User: Here is the target, the N-terminal domain of a Roseateles protein related to the co-chaperone DjlA: MRSYAVNSPEAVNRLLALAALADGHVSKVELEALEAAGAEATGAPGAVMRGVLHGLCEDLMMADPLHWDGIIRLDSETLGTLFDEVQDPELRMSALRLGLRVAHADQHLHEAESQLLLDAMSRWGMLDQEPSPAKS

And the starting nanobody: QVQLQESGGGLVQAGGSLRLSCAASGISVSDNGLAWYRQTPGKQRERIAIISPRDRILYVDSVKGRFTISRDDAKNTMYLQMNSLIPEDTAVYYCNLVRMVDFFRIDFWGRGTQVTVSS

The predicted pose of the binder on its target:
Amino acid sequence: MRSYAVNSPEAVNRLLALAALADGHVSKVELEALEAAGAEATGAPGAVMRGVLHGLCEDLMMADPLHWDGIIRLDSETLGTLFDEVQDPELRMSALRLGLRVAHADQHLHEAESQLLLDAMSRWGMLDQEPSPAKS
Amino acid sequence: QVQLQESGGGLVQAGGSLRLSCAASGISVSDNGLAWYRQTPGKQRERIAIISPRDRILYVDSVKGRFTISRDDAKNTMYLQMNSLIPEDTAVYYCNLVRMVDFFRIDFWGRGTQVTVSS
Repeated sequence: MRSYAVNSPEAVNRLLALAALADGHVSKVELEALEAAGAEATGAPGAVMRGVLHGLCEDLMMADPLHWDGIIRLDSETLGTLFDEVQDPELRMSALRLGLRVAHADQHLHEAESQLLLDAMSRWGMLDQEPSPAKS
Repeated sequence: QVQLQESGGGLVQAGGSLRLSCAASGISVSDNGLAWYRQTPGKQRERIAIISPRDRILYVDSVKGRFTISRDDAKNTMYLQMNSLIPEDTAVYYCNLVRMVDFFRIDFWGRGTQVTVSS
């Protein structure tokens, strides 16, 4: 997995993308929601999310295979590193709220999407706080 | 039909060289990840080299500096140049093609070619 600067738009956009990719597929609805969420969270253009998605695809291709049922899973050490790239409290809250919104964009709810957000909350010391859905 | 066919394996003395080839049909090598794996009896397959469509290359430490992965898009073929071979390199070598559909990984495999390195 490539590294991004701490609190960078790329680091935040990658976490949002992972929330939407828990089942390995990205619908057109999810892609549109991802670009909008990334822009809302960071103020960066939607093109940043597209670049992050291309980079994530290559990084997953180059990773050693994890357990396989059609989904590539990142180990806890790797996820911890990615979570640590977002340290600003406001960015963390935005990532959780917008991550939840993106995970529900096609009305598809997976246990894996919920688990990623819970893992982020655990890593960030926020388990006694539940993120609210972002306002439209 | 996607098919991967390895060739170039055989018996070689320690210190020698071999070049493995993997010819692909039904799928292009140019847009996909390409890797070599090897397997000894009773062990899991080990990925030893991978090359991306953008020529990003990774090797495991045990072959780094001795093995070179490459591809020829015009021939739709991947290669593994193996130099300074040692008996521990004795294995069945498998060609692997990694296709990403969105973030869903699909692997295609060849049937393998035996490499035997005598001391």

How does it sit?

Reply: Every structure and binding outcome here is a prediction from modeled complexes, not a measurement. Numbering runs sequentially along each chain.

The binder's CDR2 and CDR3 surround the target's helical Met61 and Met62. Binder Ser52 hydrogen-bonds to target Glu58, binder Arg56 pairs with Asp59, and framework Arg47 grips the target's backbone. In CDR3, Phe103 lies on a hydrophobic patch and Phe104 meets the target's Gly24 loop.

User: What does the first step, R54S/F104L, do?

Reply: Predicted binding is essentially unchanged, so the parent sequence stays. Ser54 hydrogen-bonds to target Glu58, which arginine only grazed, while Leu104 gives up phenylalanine's contacts with target His25 and Gly70 and its backbone bond to Gly24. Gain and loss may cancel.

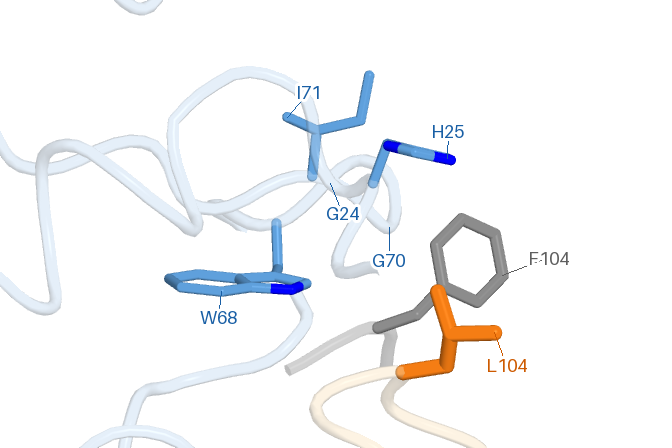
F104L beside target Gly24, His25 and Gly70, with the old side chain gray, the new orange and the target blue. The close-ups each come from a single predicted structure, whose polar contacts are dashed; the text goes by what most predictions agree on, which may be fewer bonds.

User: And I51F/M100Y?

Reply: It ranks far worse and is dropped. Met100 lay against target Cys57 and Met61, whereas Ile51 hardly reached Met62. The variant cannot be placed reliably; either bulky ring could be responsible.

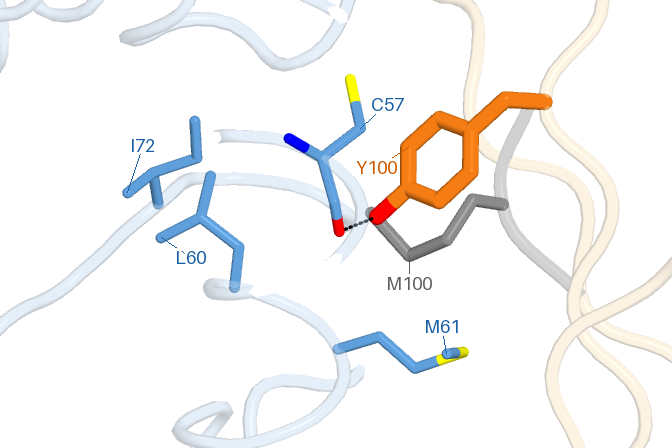
M100Y with target Cys57, Leu60 and Met61.

User: What about P53G?

Reply: This swap is predicted to diminish binding sharply, so proline stays. Pro53 rests on target Met61, and glycine has no side chain to offer. Losing that nonpolar contact may be why no dependable pose emerges.

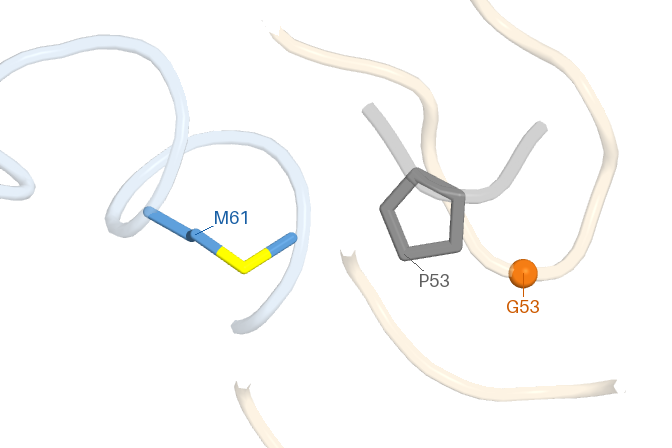
P53G next to target Met61.

User: R105L?

Reply: It is a far poorer predicted binder and is discarded. Arg105 hydrogen-bonds to the backbone of target Ala63, which leucine's side chain cannot do. This spot may prefer a long polar residue, though the variant's placement is too uncertain to tell.

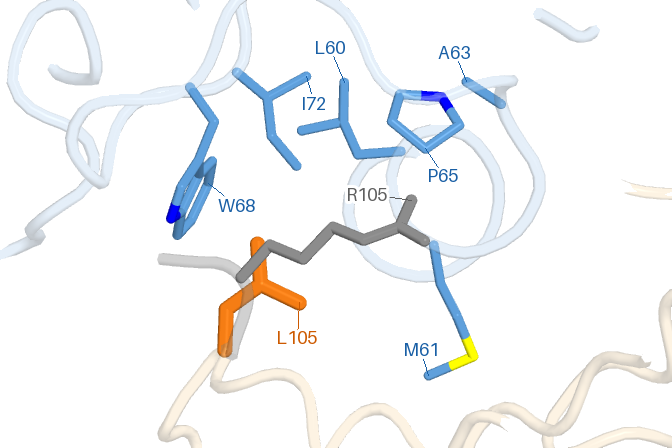
R105L laid onto the parent's pose, near target Met61, Ala63 and Pro65.

User: How does V98I/F104N fare?

Reply: It ranks better and becomes the parent sequence. Ile98 keeps valine's contact with target Met61. Asn104 trades the backbone bond to target Gly24 for hydrogen bonds to His25 and the Val26 backbone, which suit a small amide. The pose shifts, bringing binder Phe103 onto target Leu31 and binder Ile50 onto Met61. Neither swap can be credited alone.

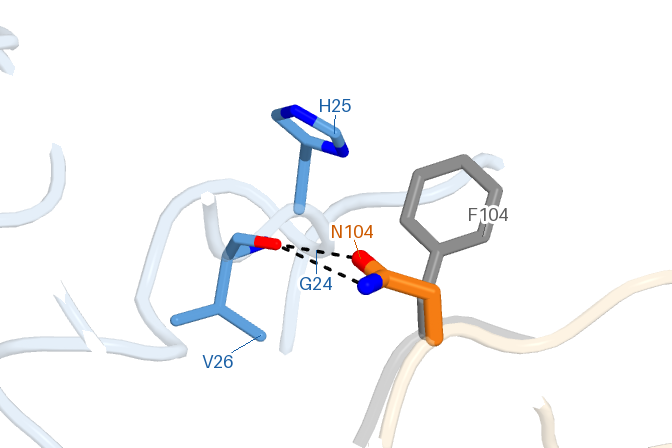
F104N with target Gly24, His25 and Val26, the old binder laid onto the new pose.

User: Next, R54L/I57F?

Reply: The ranking holds level, and neither swap is kept. Arg54 forms a salt bridge with target Glu58 in this parent; leucine retains only the packing, so the charge seems dispensable. Binder position 57 just skims target Met62 either way.

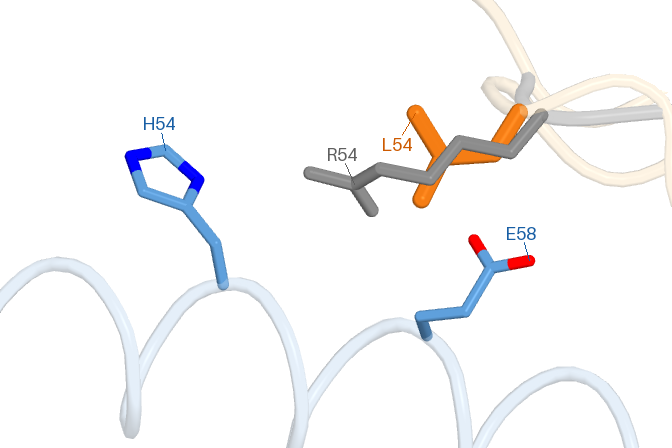
R54L beside target His54 and Glu58.

User: What happens with S52R?

Reply: It is far inferior by the score, so serine stays. Ser52's hydrogen bond to target Glu58 disappears, and arginine lies on Met61 and Met62 instead of pairing with the acid. The binder shifts and its Ile50 leaves Met61, suggesting too little room for a long side chain.

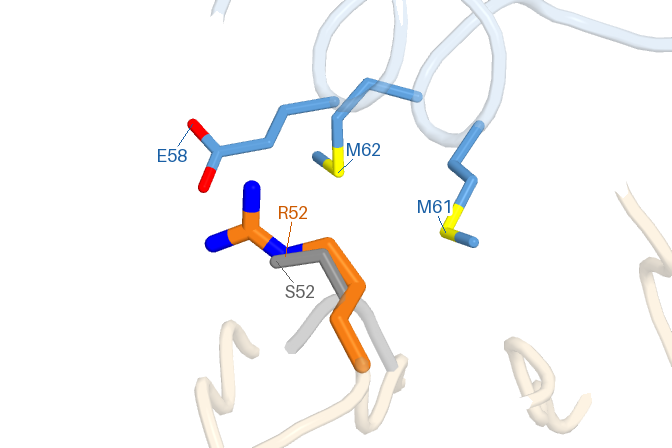
S52R among target Glu58, Met61 and Met62.

User: And N104H/R105Y?

Reply: The pair ranks worse and is set aside. His104 touches target His25 but loses asparagine's hydrogen bonds. Tyr105 bonds to the backbone of target Cys57 and Glu58 and covers Met61, which Arg105 only brushed, while binder Met100 loses Met61. The new contacts apparently fail to repay the losses.

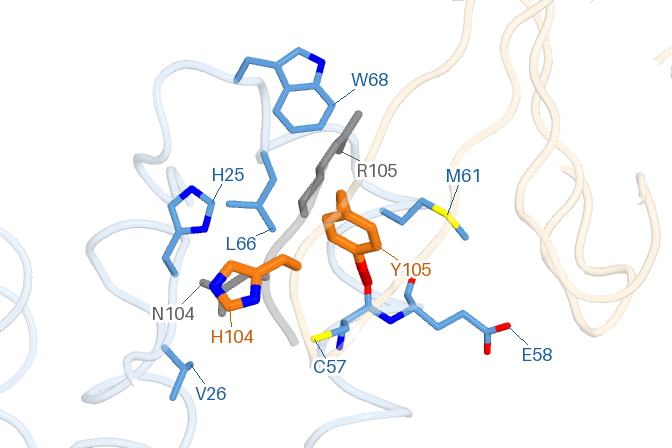
N104H/R105Y with target His25, Val26, Cys57, Glu58 and Met61.

User: What does P53L do?

Reply: Predicted binding hardly moves, and the parent sequence stands. Leucine rests on target Met61 as proline does. Set against the glycine result, this suggests nonpolar contact matters more than proline's ring.

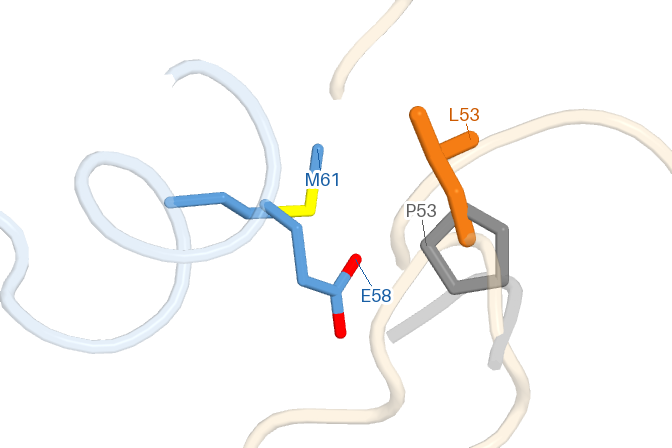
P53L beside target Glu58 and Met61.

User: L58M/F103T?

Reply: These swaps are predicted to diminish binding greatly and are rejected. Leu58 touched target Met62, and Phe103 spanned target Leu31, Leu53, His54 and Cys57. Small, polar threonine probably cannot cover that patch, but the swaps come together and the model settles on no clear arrangement.

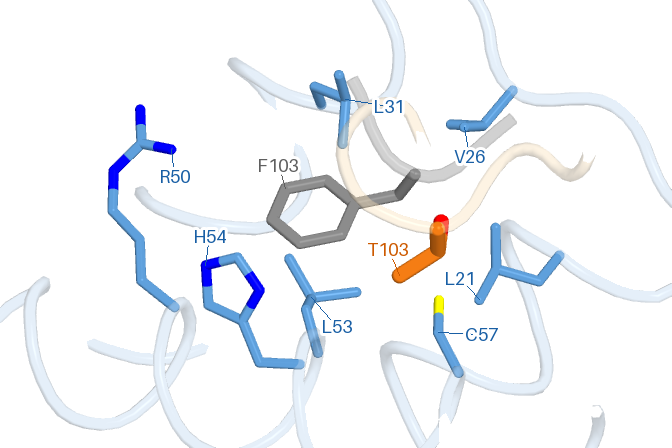
F103T laid onto the parent's pose, with target Leu31, Leu53, His54 and Cys57.

User: How about S52Y?

Reply: It ranks far worse, leaving serine in place. Tyrosine touches target Glu58, Met61 and Met62 but lacks serine's hydrogen bond. The pose moves, and binder Arg56 loses its salt bridge to target Asp59. As with arginine, bulk looks like the problem.

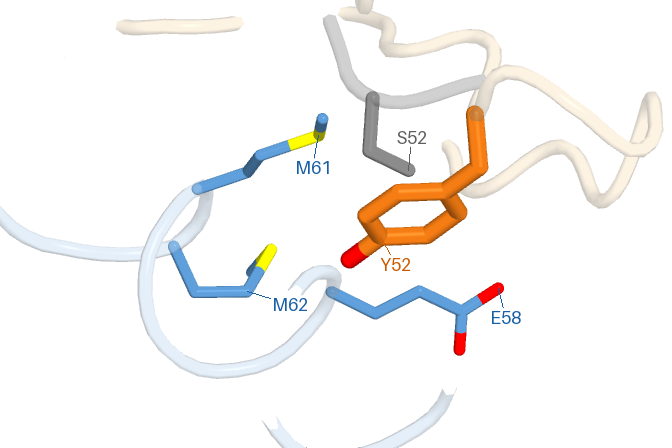
S52Y among target Glu58, Met61 and Met62.

User: And L58K?

Reply: This swap is predicted to boost binding and joins the parent sequence. Leucine lay against target Met62, whereas lysine only brushes Met62 and Ala63, and binder Arg47 regains contact with target Asp64. A positive charge might suit this acidic neighborhood, but no new salt bridge appears, and the contacts don't really explain the gain.

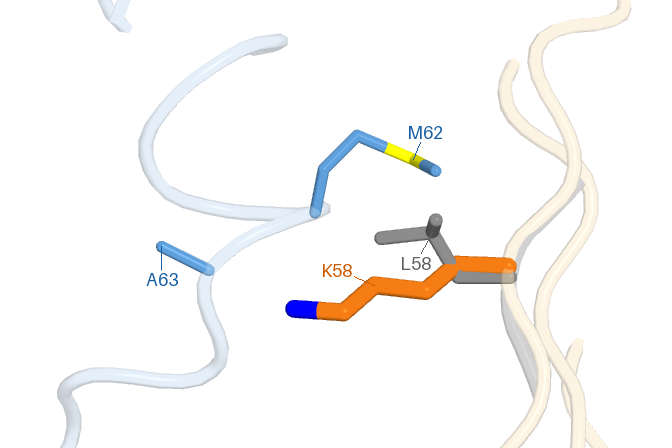
L58K near target Met62 and Ala63.

User: What of P53L/R54T?

Reply: It ties with the parent sequence, which is retained. Leu53 preserves the contact with target Met61, and both new residues hydrogen-bond to target Glu58, where Arg54 now merely packs. These extra bonds bring no evident benefit.

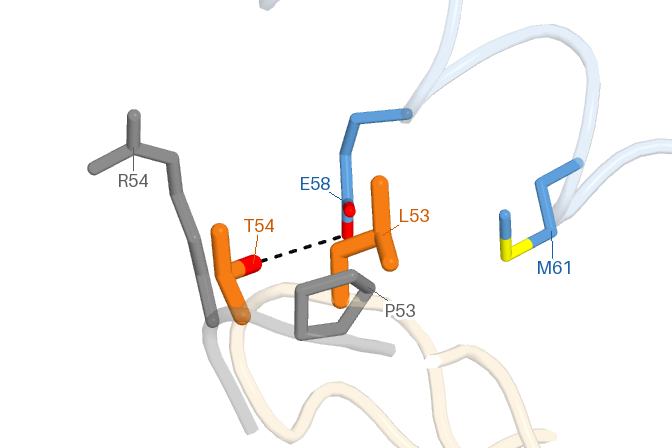
P53L/R54T with target Glu58 and Met61.

User: I50L/N104H?

Reply: That is a much poorer predicted binder, so neither swap stays. Leu50 keeps target Met62 but loses isoleucine's contact with Met61. His104 only skims the target loop, without asparagine's bond to the Val26 backbone, and binder Phe103 leaves target Leu31. Either swap could be costly.

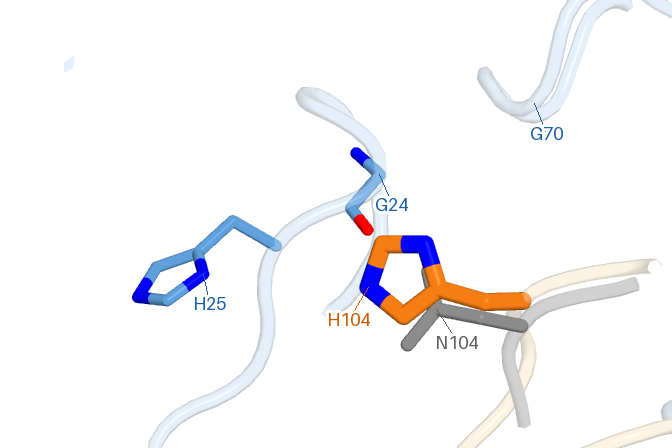
N104H with target Gly24, His25 and Gly70, the old binder laid onto the new pose.

User: And N104L/R105Y?

Reply: By the score it is far inferior, and it is dropped. Leu104 has no lasting hold on the target, where asparagine engaged His25 and Val26. Tyr105 exchanges arginine's contact with target Leu66 for Cys57, Glu58, Met61 and Trp68. Binder Met100 again loses Met61, perhaps crowded out by the ring.

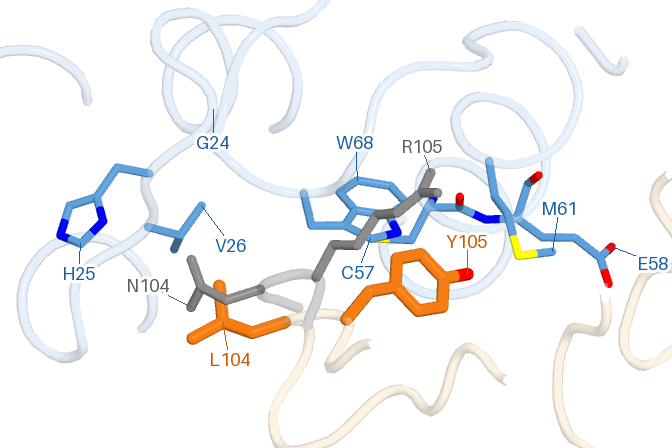
N104L/R105Y with target His25, Val26, Cys57, Met61 and Trp68.

User: What about S28T/P53L?

Reply: It ranks about the same and is not carried forward. Binder position 28, in CDR1, stays clear of the target with either residue, and Leu53 again stands in for proline on target Met61.

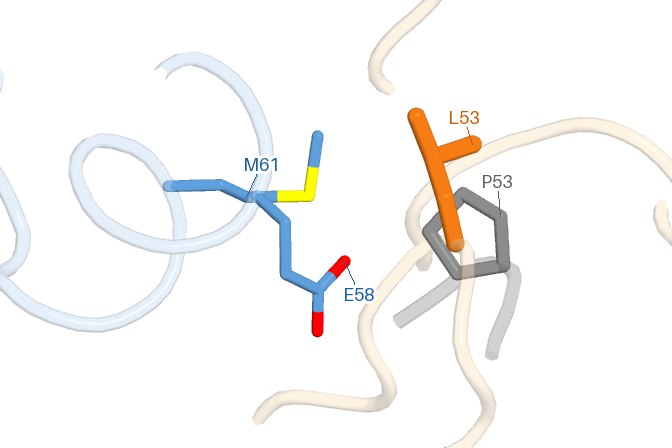
P53L next to target Glu58 and Met61.

User: Which design comes out best?

Reply: The one carrying L58K/V98I/F104N: QVQLQESGGGLVQAGGSLRLSCAASGISVSDNGLAWYRQTPGKQRERIAIISPRDRIKYVDSVKGRFTISRDDAKNTMYLQMNSLIPEDTAVYYCNLIRMVDFNRIDFWGRGTQVTVSS

It ranks far better than the start, with moderate confidence in its modeled interface.

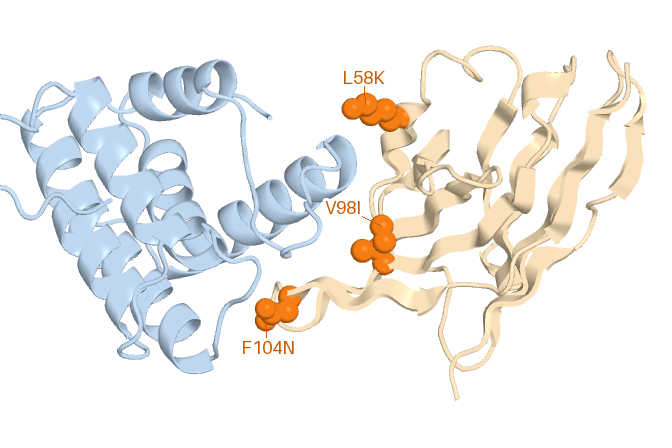
The final complex, with the target pale blue, the binder pale orange and the changed side chains as orange spheres.

User: So what does this target want?

Reply: The predictions favor nonpolar cover for target Met61 and Met62, supplied by binder Ile50, Ile98, Met100 and proline or leucine at 53. They favor small, hydrogen-bonding Ser52 against target Glu58, and lysine over leucine at binder position 58. The best design also keeps Arg47 on the target's backbone and Arg56 paired with target Asp59.

In CDR3, they favor keeping Arg105, with Phe103 on the target's Leu31 and Leu53 patch and Asn104 against its His25 and Val26, though the latter two are never changed alone. Binder positions 28, 54 and 57 look tolerant.

They disfavor bulk at binder position 52, glycine at 53 and leucine at 105, along with combinations that replace Met100, Phe103 or Asn104. Extra contacts offer little predicted benefit when established ones are lost.